Designing an antibody Fv against ferrous iron transport protein A

The target is ferrous iron transport protein A from a Saprospiraceae bacterium: MLYPKGKFLILGFKDPFLAARLIALGIYPGKELEIKRKALLGGAFYVEVDCCRFALREDELFGLELKQIPDAGAIV

The starting Fv, numbered sequentially along each chain: VH: QVHLVQSGAEVKKPGASVKVSCKASGYTFTFLAMHWVRQAPGQRLEWMGWILLLSVATRYSQKFQDRVTITRDTSASTAYMELSSLRSEDTAVYYCALPLLQGFHILGDIWGQGTMVTVSS VL: DIVMTQSPDSLAVSLGERATINCKSSQNLYLLLYGRNQLAWYQQKPGQPPKLLFYWASTRASGVPDRFSGSGSGTDFTLTISSLQAEDVAVYYCHQSFSLTETFGGGTKVEIK

Co-folded model of the target and the binder:
Amino acid sequence: MLYPKGKFLILGFKDPFLAARLIALGIYPGKELEIKRKALLGGAFYVEVDCCRFALREDELFGLELKQIPDAGAIV
Amino acid sequence: QVHLVQSGAEVKKPGASVKVSCKASGYTFTFLAMHWVRQAPGQRLEWMGWILLLSVATRYSQKFQDRVTITRDTSASTAYMELSSLRSEDTAVYYCALPLLQGFHILGDIWGQGTMVTVSS
Amino acid sequence: DIVMTQSPDSLAVSLGERATINCKSSQNLYLLLYGRNQLAWYQQKPGQPPKLLFYWASTRASGVPDRFSGSGSGTDFTLTISSLQAEDVAVYYCHQSFSLTETFGGGTKVEIK
Repeated sequence: MLYPKGKFLILGFKDPFLAARLIALGIYPGKELEIKRKALLGGAFYVEVDCCRFALREDELFGLELKQIPDAGAIV
Repeated sequence: QVHLVQSGAEVKKPGASVKVSCKASGYTFTFLAMHWVRQAPGQRLEWMGWILLLSVATRYSQKFQDRVTITRDTSASTAYMELSSLRSEDTAVYYCALPLLQGFHILGDIWGQGTMVTVSS
Repeated sequence: DIVMTQSPDSLAVSLGERATINCKSSQNLYLLLYGRNQLAWYQQKPGQPPKLLFYWASTRASGVPDRFSGSGSGTDFTLTISSLQAEDVAVYYCHQSFSLTETFGGGTKVEIK
């Protein structure tokens, strides 16, 4: 199953209506976010931020501005 | 309307430092990066780094990493770029840029006017 | 860092003729998360800051004339001016935003022949 795995730096929010909820969860610019996997039956992604795991909807994930952090040893 | 207004031209001697300011006037609070780019006379554009305006996260070009510091003052909507241990090859126009409409898929759609920094012995 | 290589370094084209600028990246710029190539084109006229022309390789920025087009994907990208006008004399840069450490191409100077 093809989906974006790996670590990302959170750069910003595309959608300010999502920002308040995500900030309250500790998901905000300057934090690293790791995409662990995609849910089998839903439009959700399981992510890790600061050693905490969250299920983000696709619209929440795509509402974040992310850049992948290159990991020289990592293969997804 | 958002405008980026940079500080005025500077003349420096080798070994000194320079700090260029970039004020975002007309700016509403957003979740964006401010980029710094330079261009020596007749040369290509060089990306120097960015800072996230809502946090202190930065990334620098490997070329400048040990000499550049990018900061910001949230209350003034102003970013700063400081370059230390100046050399004659640091003579360039320095730009700030903000990706207002397209976010982190671009470097900038709003650019400052540029600040000429001349390093001469 | 991702190396961006532009060709040619300079290009002289008669008014109304086609100008073609190439940009090659040292790695694939397609970002799976967004389904987009993280490649932009900028135009810079003498004494001015750069102006955004294209993002996502082929998406036109606001106010960019129809004679400009961007194409390509992965590692090979092209900016085309279908009918060169006098006001198109400038240096053109490609730029990658795929990496956290961003880079420009070397630029292509476009002149009237």

Every structure and binding outcome here is a computed prediction, not a measurement.

What happens with VH H105G in CDR-H3 and VL L32E/S97D in CDR-L1 and CDR-L3? The starting design, our incumbent, has no reliable pose from which to read contacts. The variant performs about the same in silico and is set aside. VL Glu32 rests on target Pro4 and VL Asp97 makes a backbone hydrogen bond with target Lys67, to no net benefit.

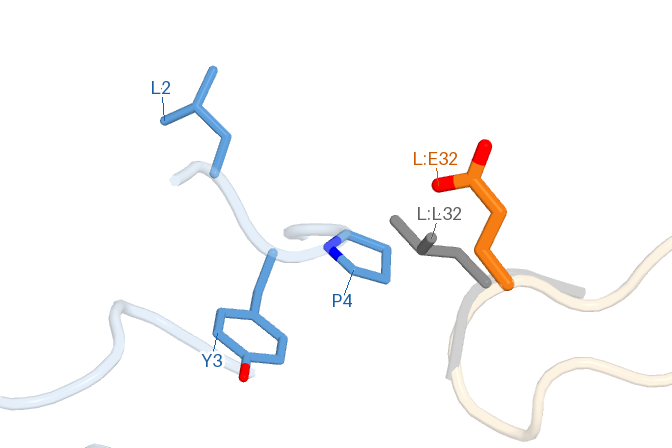
VL L32E near target Leu2, Tyr3 and Pro4, with the old side chain gray, the new one orange and target residues blue. Throughout, dashed lines are the polar contacts of just the one model drawn; the text goes by what most predictions agree on, which may be fewer bonds.

How does the still unplaced incumbent respond to VH F31I/F104W and VL L31V/L33I, hydrophobic exchanges across CDR-H1, CDR-H3 and CDR-L1? The variant underperforms in silico. Its own pose is also uncertain, so contacts offer no explanation.

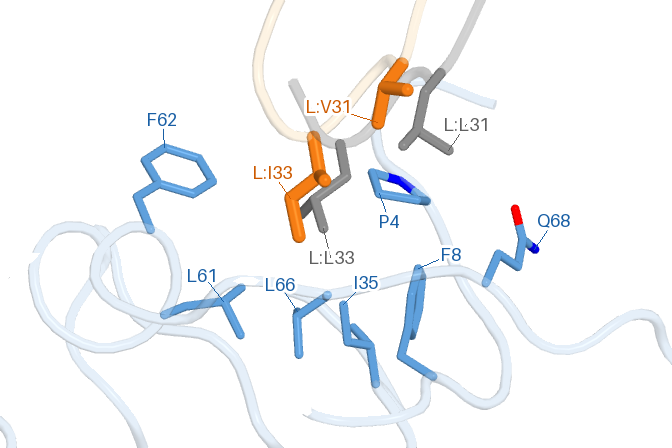
VL L31V/L33I with target Pro4, Phe8, Phe62 and Leu66.

What about VH S55P/G103L, in CDR-H2 and CDR-H3, with VL L31P? Again the old contacts are unknown. This set underperforms in silico too. Adding prolines and removing a glycine restricts loops, but no dependable pose emerges to show whether that matters.

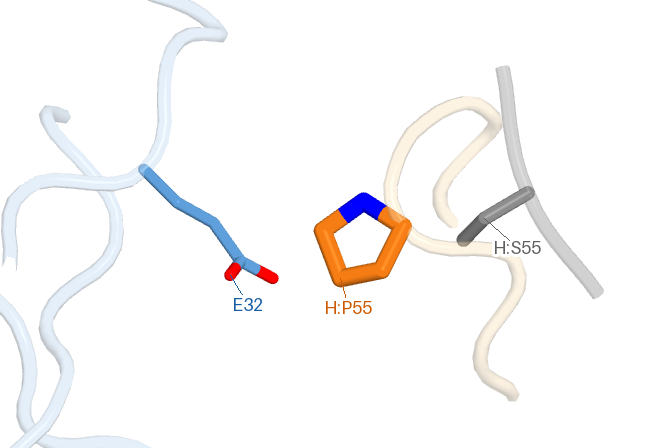
VH S55P near target Glu32, with the old binder overlaid on the new pose.

Where does VL L32T/S97D/L100Y lead, still without known contacts to guide us? In silico, it underperforms the incumbent. The pose stays unresolved, so VL Asp97 does not by itself guarantee a defined interface.

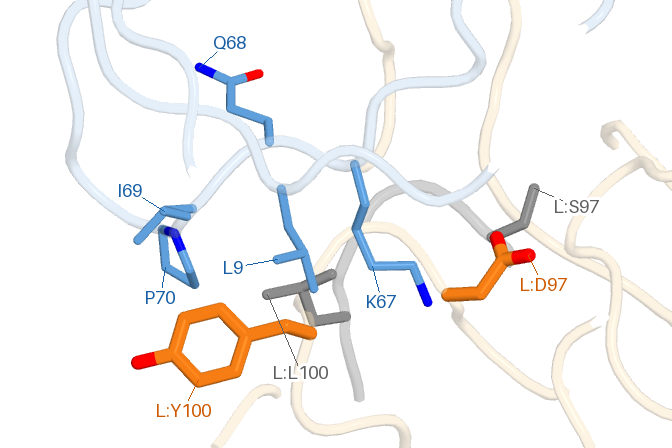
VL S97D/L100Y with target Leu9, Lys67 and Ile69.

And VL S97D/F98Y/E102W, all within the unplaced CDR-L3? This variant outperforms by a wide margin in silico and becomes the incumbent. VL Asp97 forms a salt bridge and a backbone hydrogen bond with target Lys67, despite the like charge of target Glu65 nearby. VL Tyr98 grazes that lysine, while VL Trp102 finds no lasting partner. The charge pairing probably helps, but earlier Asp97 variants gained nothing, so the credit belongs to the combination.

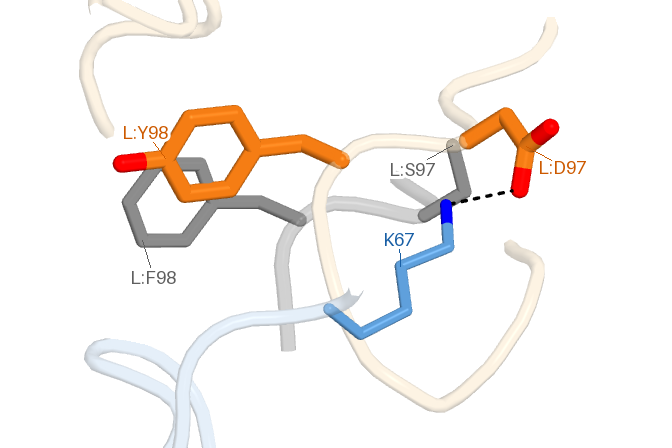
VL S97D/F98Y beside target Lys67.

What follows from VH T28I/L32R/A33P/L54F? In CDR-H1, Thr28 has no steady partner, Leu32 brushes target Leu11, and Ala33 brushes target Leu11 and Glu65; CDR-H2's Leu54 lies against target Tyr28 and Pro29. The set outperforms in silico and is carried forward. VH Arg32 now forms a salt bridge with Glu65, VH Pro33 packs against Leu11 and Glu65, and VH Ile28 skims target Pro16. The larger VH Phe54 additionally reaches target Phe13 and Ile23. Charge pairing and fuller hydrophobic packing plausibly outweigh the contacts lost by VH Tyr27, Trp50 and Leu52.

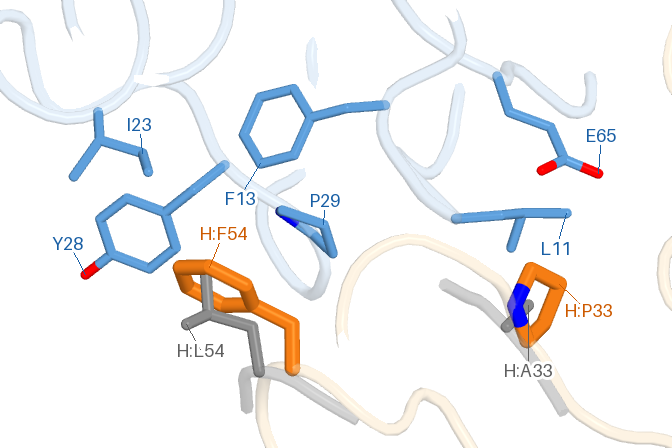
VH A33P/L54F among target Leu11, Phe13, Ile23, Tyr28, Pro29 and Glu65.

What is the effect of VH L53P/H105G with VL G35Q? VH Leu53 in CDR-H2 and VL Gly35 in CDR-L1 have no steady partners, whereas VH His105 packs against target Lys14 and Asp15 and hydrogen-bonds to their backbone. The variant outperforms in silico and takes over as incumbent. VH Pro53 and Gly105 hold no contacts, VL Gln35 grazes target Met1 and Leu2, and VH Trp50 regains target Leu11. These contacts hardly explain the gain; altered loop shape may contribute.

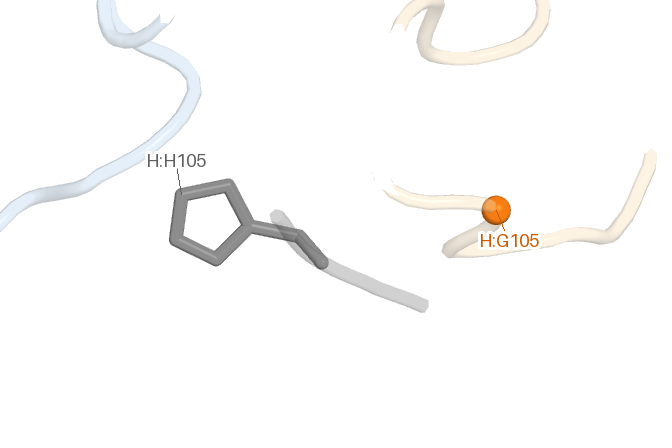
VH H105G, with the old binder overlaid on the new pose and no target residue close enough to draw.

How do VH F31P/F104E and VL Y34K/S99F fare? VH Phe31 packs against target Phe13, Pro16 and Ala19, sharing a main-chain hydrogen bond with Phe13. VH Phe104 leans on target Lys14. VL Tyr34 covers target Lys14 and Phe62 and hydrogen-bonds to the Leu66 backbone, while VL Ser99 skims target Lys67. The variant underperforms severely in silico, and the pose becomes unreliable. Stripping away aromatic packing is a likely cause, and proline also lacks a backbone NH to donate.

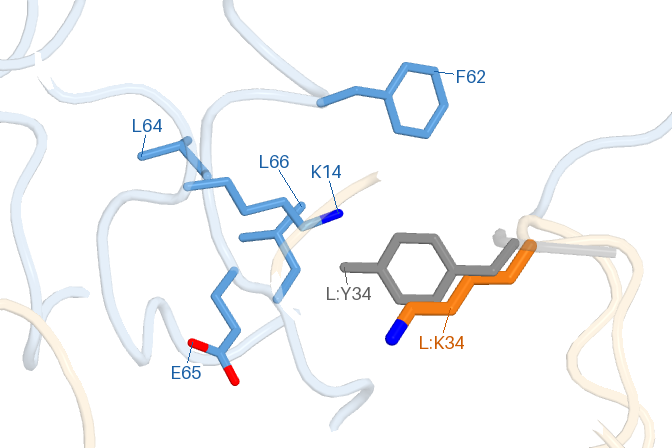
VL Y34K near target Lys14, Phe62 and Leu66, with the variant overlaid on the earlier design's pose.

What comes of VH F31E/P99L with VL D97Q? VH Phe31 sits on its hydrophobic patch, VH Pro99 in CDR-H3 grazes target Glu65, and VL Asp97 pairs with target Lys67. In silico the variant underperforms badly, and its pose moves. VH Glu31 keeps target Phe13 but releases Pro16 and Ala19, VH Leu99 has no steady partner, and neutral VL Gln97 retains only the backbone hydrogen bond. Lost packing and the lost salt bridge may both contribute.

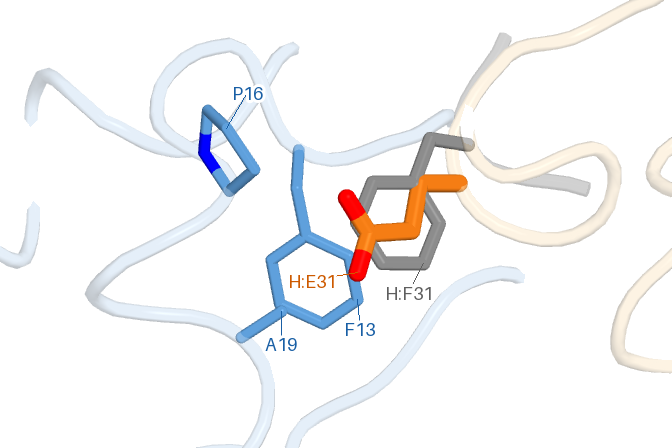
VH F31E with target Phe13, Pro16 and Ala19.

Next, what does VH R32H/S55Y/Q102Y do? Arg32 pairs with target Glu65, Ser55 hydrogen-bonds to the target Pro29 backbone, and CDR-H3's Gln102 has a backbone hydrogen bond with target Lys14. The set underperforms in silico. All the new rings touch the target only lightly, and the shorter, mostly neutral histidine forms no salt bridge. Specific polar interactions seem to have been traded for glancing ones.

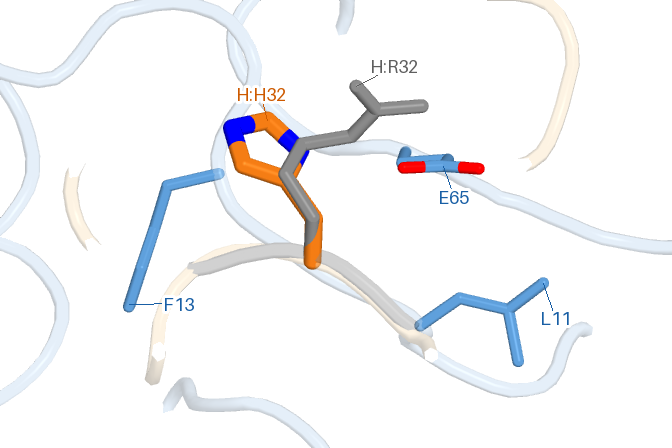
VH R32H with target Leu11, Phe13 and Glu65.

How does the interface take VH W50Y/S55G and VL L33V? VH Trp50 in CDR-H2 covers target Leu9 and Leu11, VH Ser55 bonds to target Pro29, and VL Leu33 nestles among target Pro4, Phe8, Phe62 and Leu66. The variant underperforms by far in silico. In a shifted pose, VH Tyr50 only brushes Leu9, VH Gly55 loses its partner, and VL Val33 keeps just Pro4. The smaller side chains probably leave hydrophobic surface unfilled.

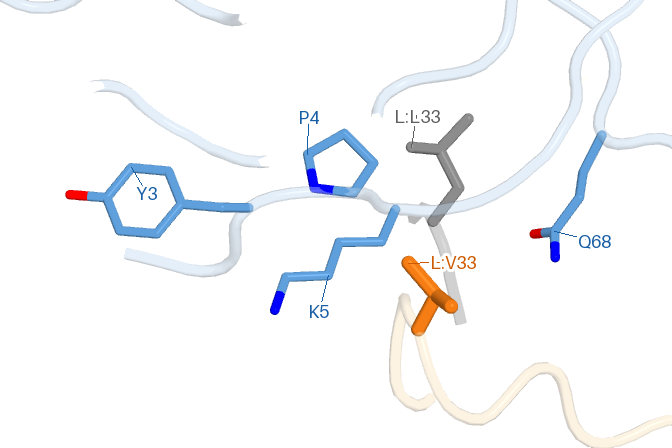
VL L33V near target Pro4 and Gln68, with the old binder overlaid on the new pose.

What about VH F31L/R32K/S55M, at the residues facing the target's Phe13 patch, Glu65 and Pro29 backbone, respectively? It heavily underperforms in silico. Yet VH Leu31 keeps the phenylalanine's partners and VH Lys32 keeps the salt bridge. VH Met55 trades the hydrogen bond for packing on target Tyr28, Pro29 and Gly30, and VH Phe54 loses target Phe13. Those changes may matter, but they poorly explain so large a drop.

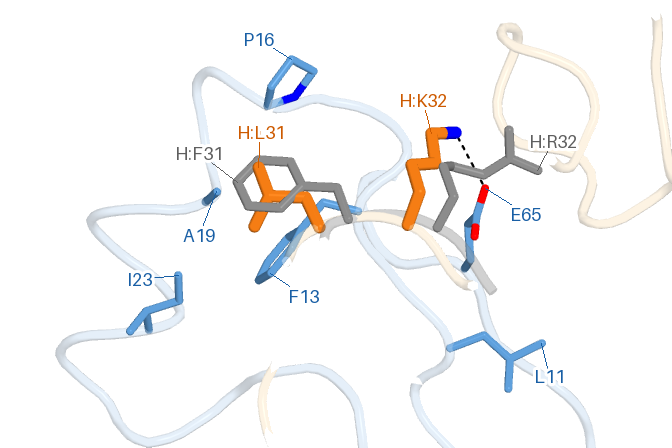
VH F31L/R32K with target Phe13, Pro16, Ala19 and Glu65.

Where do VH T30D/F54Y and VL L100F leave the design? VH Thr30 skims target Pro29, VH Phe54 spans target Phe13, Ile23, Tyr28 and Pro29, and VL Leu100 packs against target Leu9 and Lys67. In silico, the variant underperforms. VL Phe100 adds target Ile69, but VH Asp30 has no steady contact and VH Tyr54 loses Phe13, perhaps because its hydroxyl suits that nonpolar site poorly.

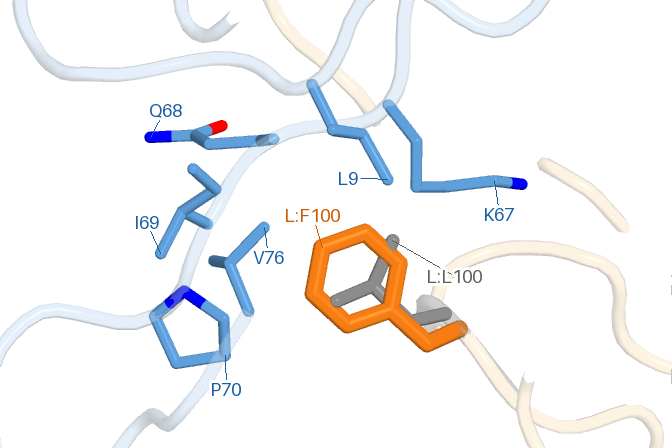
VL L100F with target Leu9, Lys67 and Ile69.

What happens with VH Q102E/G103Y and VL L33W? VH Gln102 bonds to target Lys14, VH Gly103 grazes it, and VL Leu33 occupies the pocket around target Phe8. The variant is roughly level in silico, so the incumbent stays. The pose shifts, with VH Glu102 losing its bond, VH Tyr103 packing against target Lys14 and Asp15, and VL Trp33 additionally reaching target Ile35 and Leu61. Gains and losses may cancel.

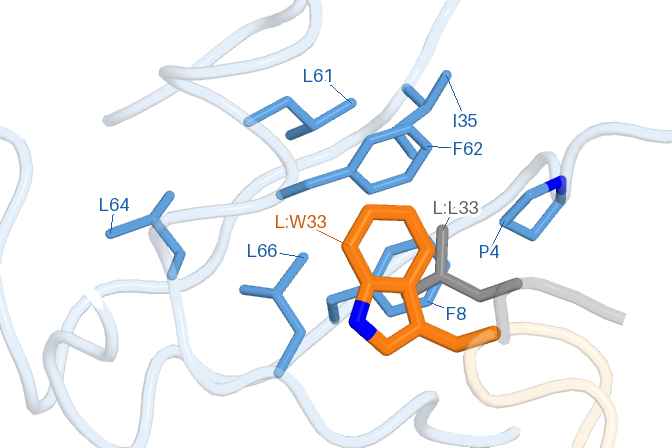
VL L33W among target Pro4, Phe8, Ile35, Leu61, Phe62 and Leu66.

How do VH S55H and VL L32W/D97S/L100T compare? VH Ser55 bonds to target Pro29, VL Leu32 rests on target Pro4, VL Asp97 pairs with target Lys67, and VL Leu100 covers that lysine and target Leu9. The set underperforms sharply in silico. VH His55 packs against target Tyr28 instead, and VL Trp32 against target Leu2. VL Ser97 cannot form the salt bridge, VL Thr100 loses Leu9, and VH Trp50 loses target Leu11. Weaker attachment along the target's strands is a plausible cause.

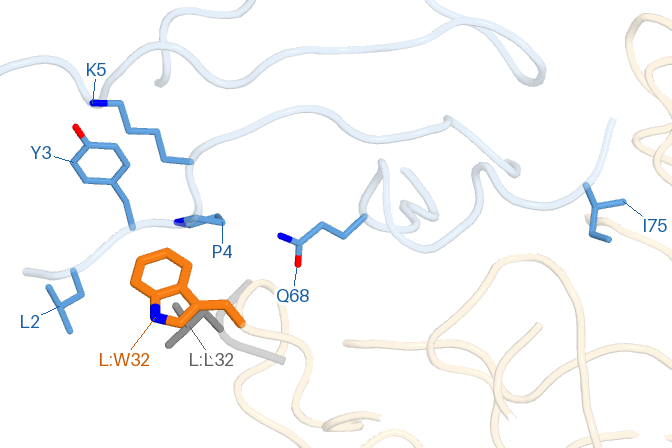
VL L32W near target Leu2, Tyr3 and Pro4.

What results from VH F31M with VL L33H/Y98I/L100F? VH Phe31 and VL Leu33 fill their hydrophobic sites, VL Tyr98 brushes target Lys67, and VL Leu100 covers target Leu9 and Lys67. The variant greatly underperforms in silico. As the pose shifts, VH Met31 loses target Pro16, and VL His33 leaves the pocket, touching target Pro4 and Gln68. VL Ile98 still brushes Lys67, and VL Phe100 adds target Ile69. Poorer filling of the hydrophobic sites probably dominates.

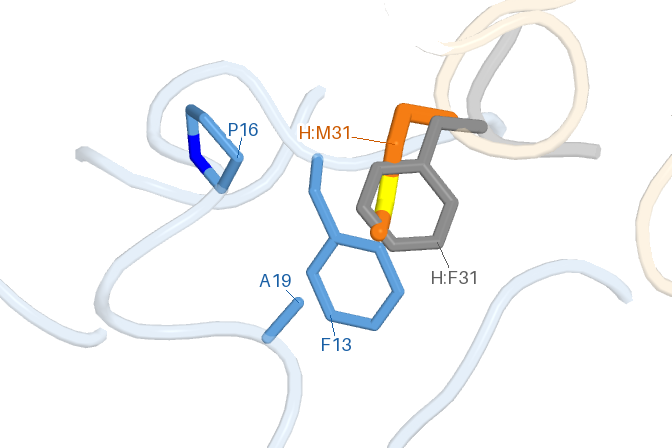
VH F31M with target Phe13, Pro16 and Ala19.

The best design carries VH T28I/L32R/A33P/L53P/L54F/H105G and VL G35Q/S97D/F98Y/E102W. It far outperforms the start in silico, with a confidently predicted interface: VH: QVHLVQSGAEVKKPGASVKVSCKASGYIFTFRPMHWVRQAPGQRLEWMGWILPFSVATRYSQKFQDRVTITRDTSASTAYMELSSLRSEDTAVYYCALPLLQGFGILGDIWGQGTMVTVSS VL: DIVMTQSPDSLAVSLGERATINCKSSQNLYLLLYQRNQLAWYQQKPGQPPKLLFYWASTRASGVPDRFSGSGSGTDFTLTISSLQAEDVAVYYCHQDYSLTWTFGGGTKVEIK

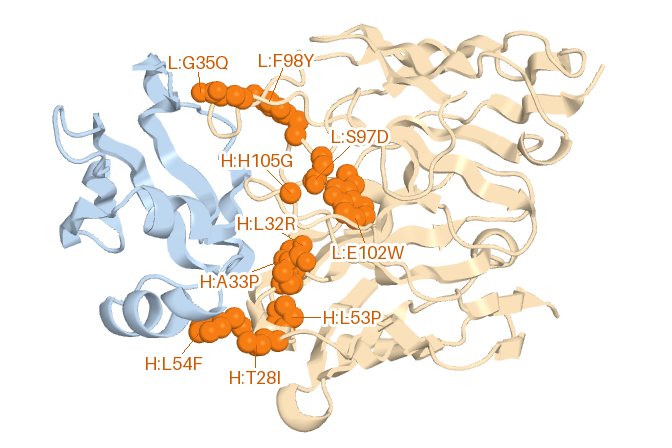
The final complex, with the target pale blue, the binder pale orange and side chains that differ from the start as orange spheres.

For this target, the predictions favor hydrophobic coverage supported by complementary charges. Aromatic VH Phe31 and Phe54 flank target Phe13, reaching helical Pro16, Ala19 and Ile23 and the Tyr28–Pro29 loop. VH Pro33, Trp50 and Leu52 and VL Leu100 cover the strand bearing target Leu9 and Leu11. VL Leu32 rests on target Pro4, and the adjoining pocket of Phe8, Phe62 and Leu66 suits a nonpolar side chain at VL 33, leucine or possibly tryptophan. VH Phe104 and VL Tyr34 lay rings against target Lys14.

The predictions also favor arginine at VH 32 opposite target Glu65, aspartate at VL 97 opposite target Lys67, and the backbone hydrogen bonds involving VH Phe31, Ser55 and Gln102 and VL Tyr34. They discourage neutralizing the salt bridges, replacing VH Ser55, and putting smaller or polar residues at the hydrophobic sites. Because edits always came in groups, these preferences remain inferences about individual positions.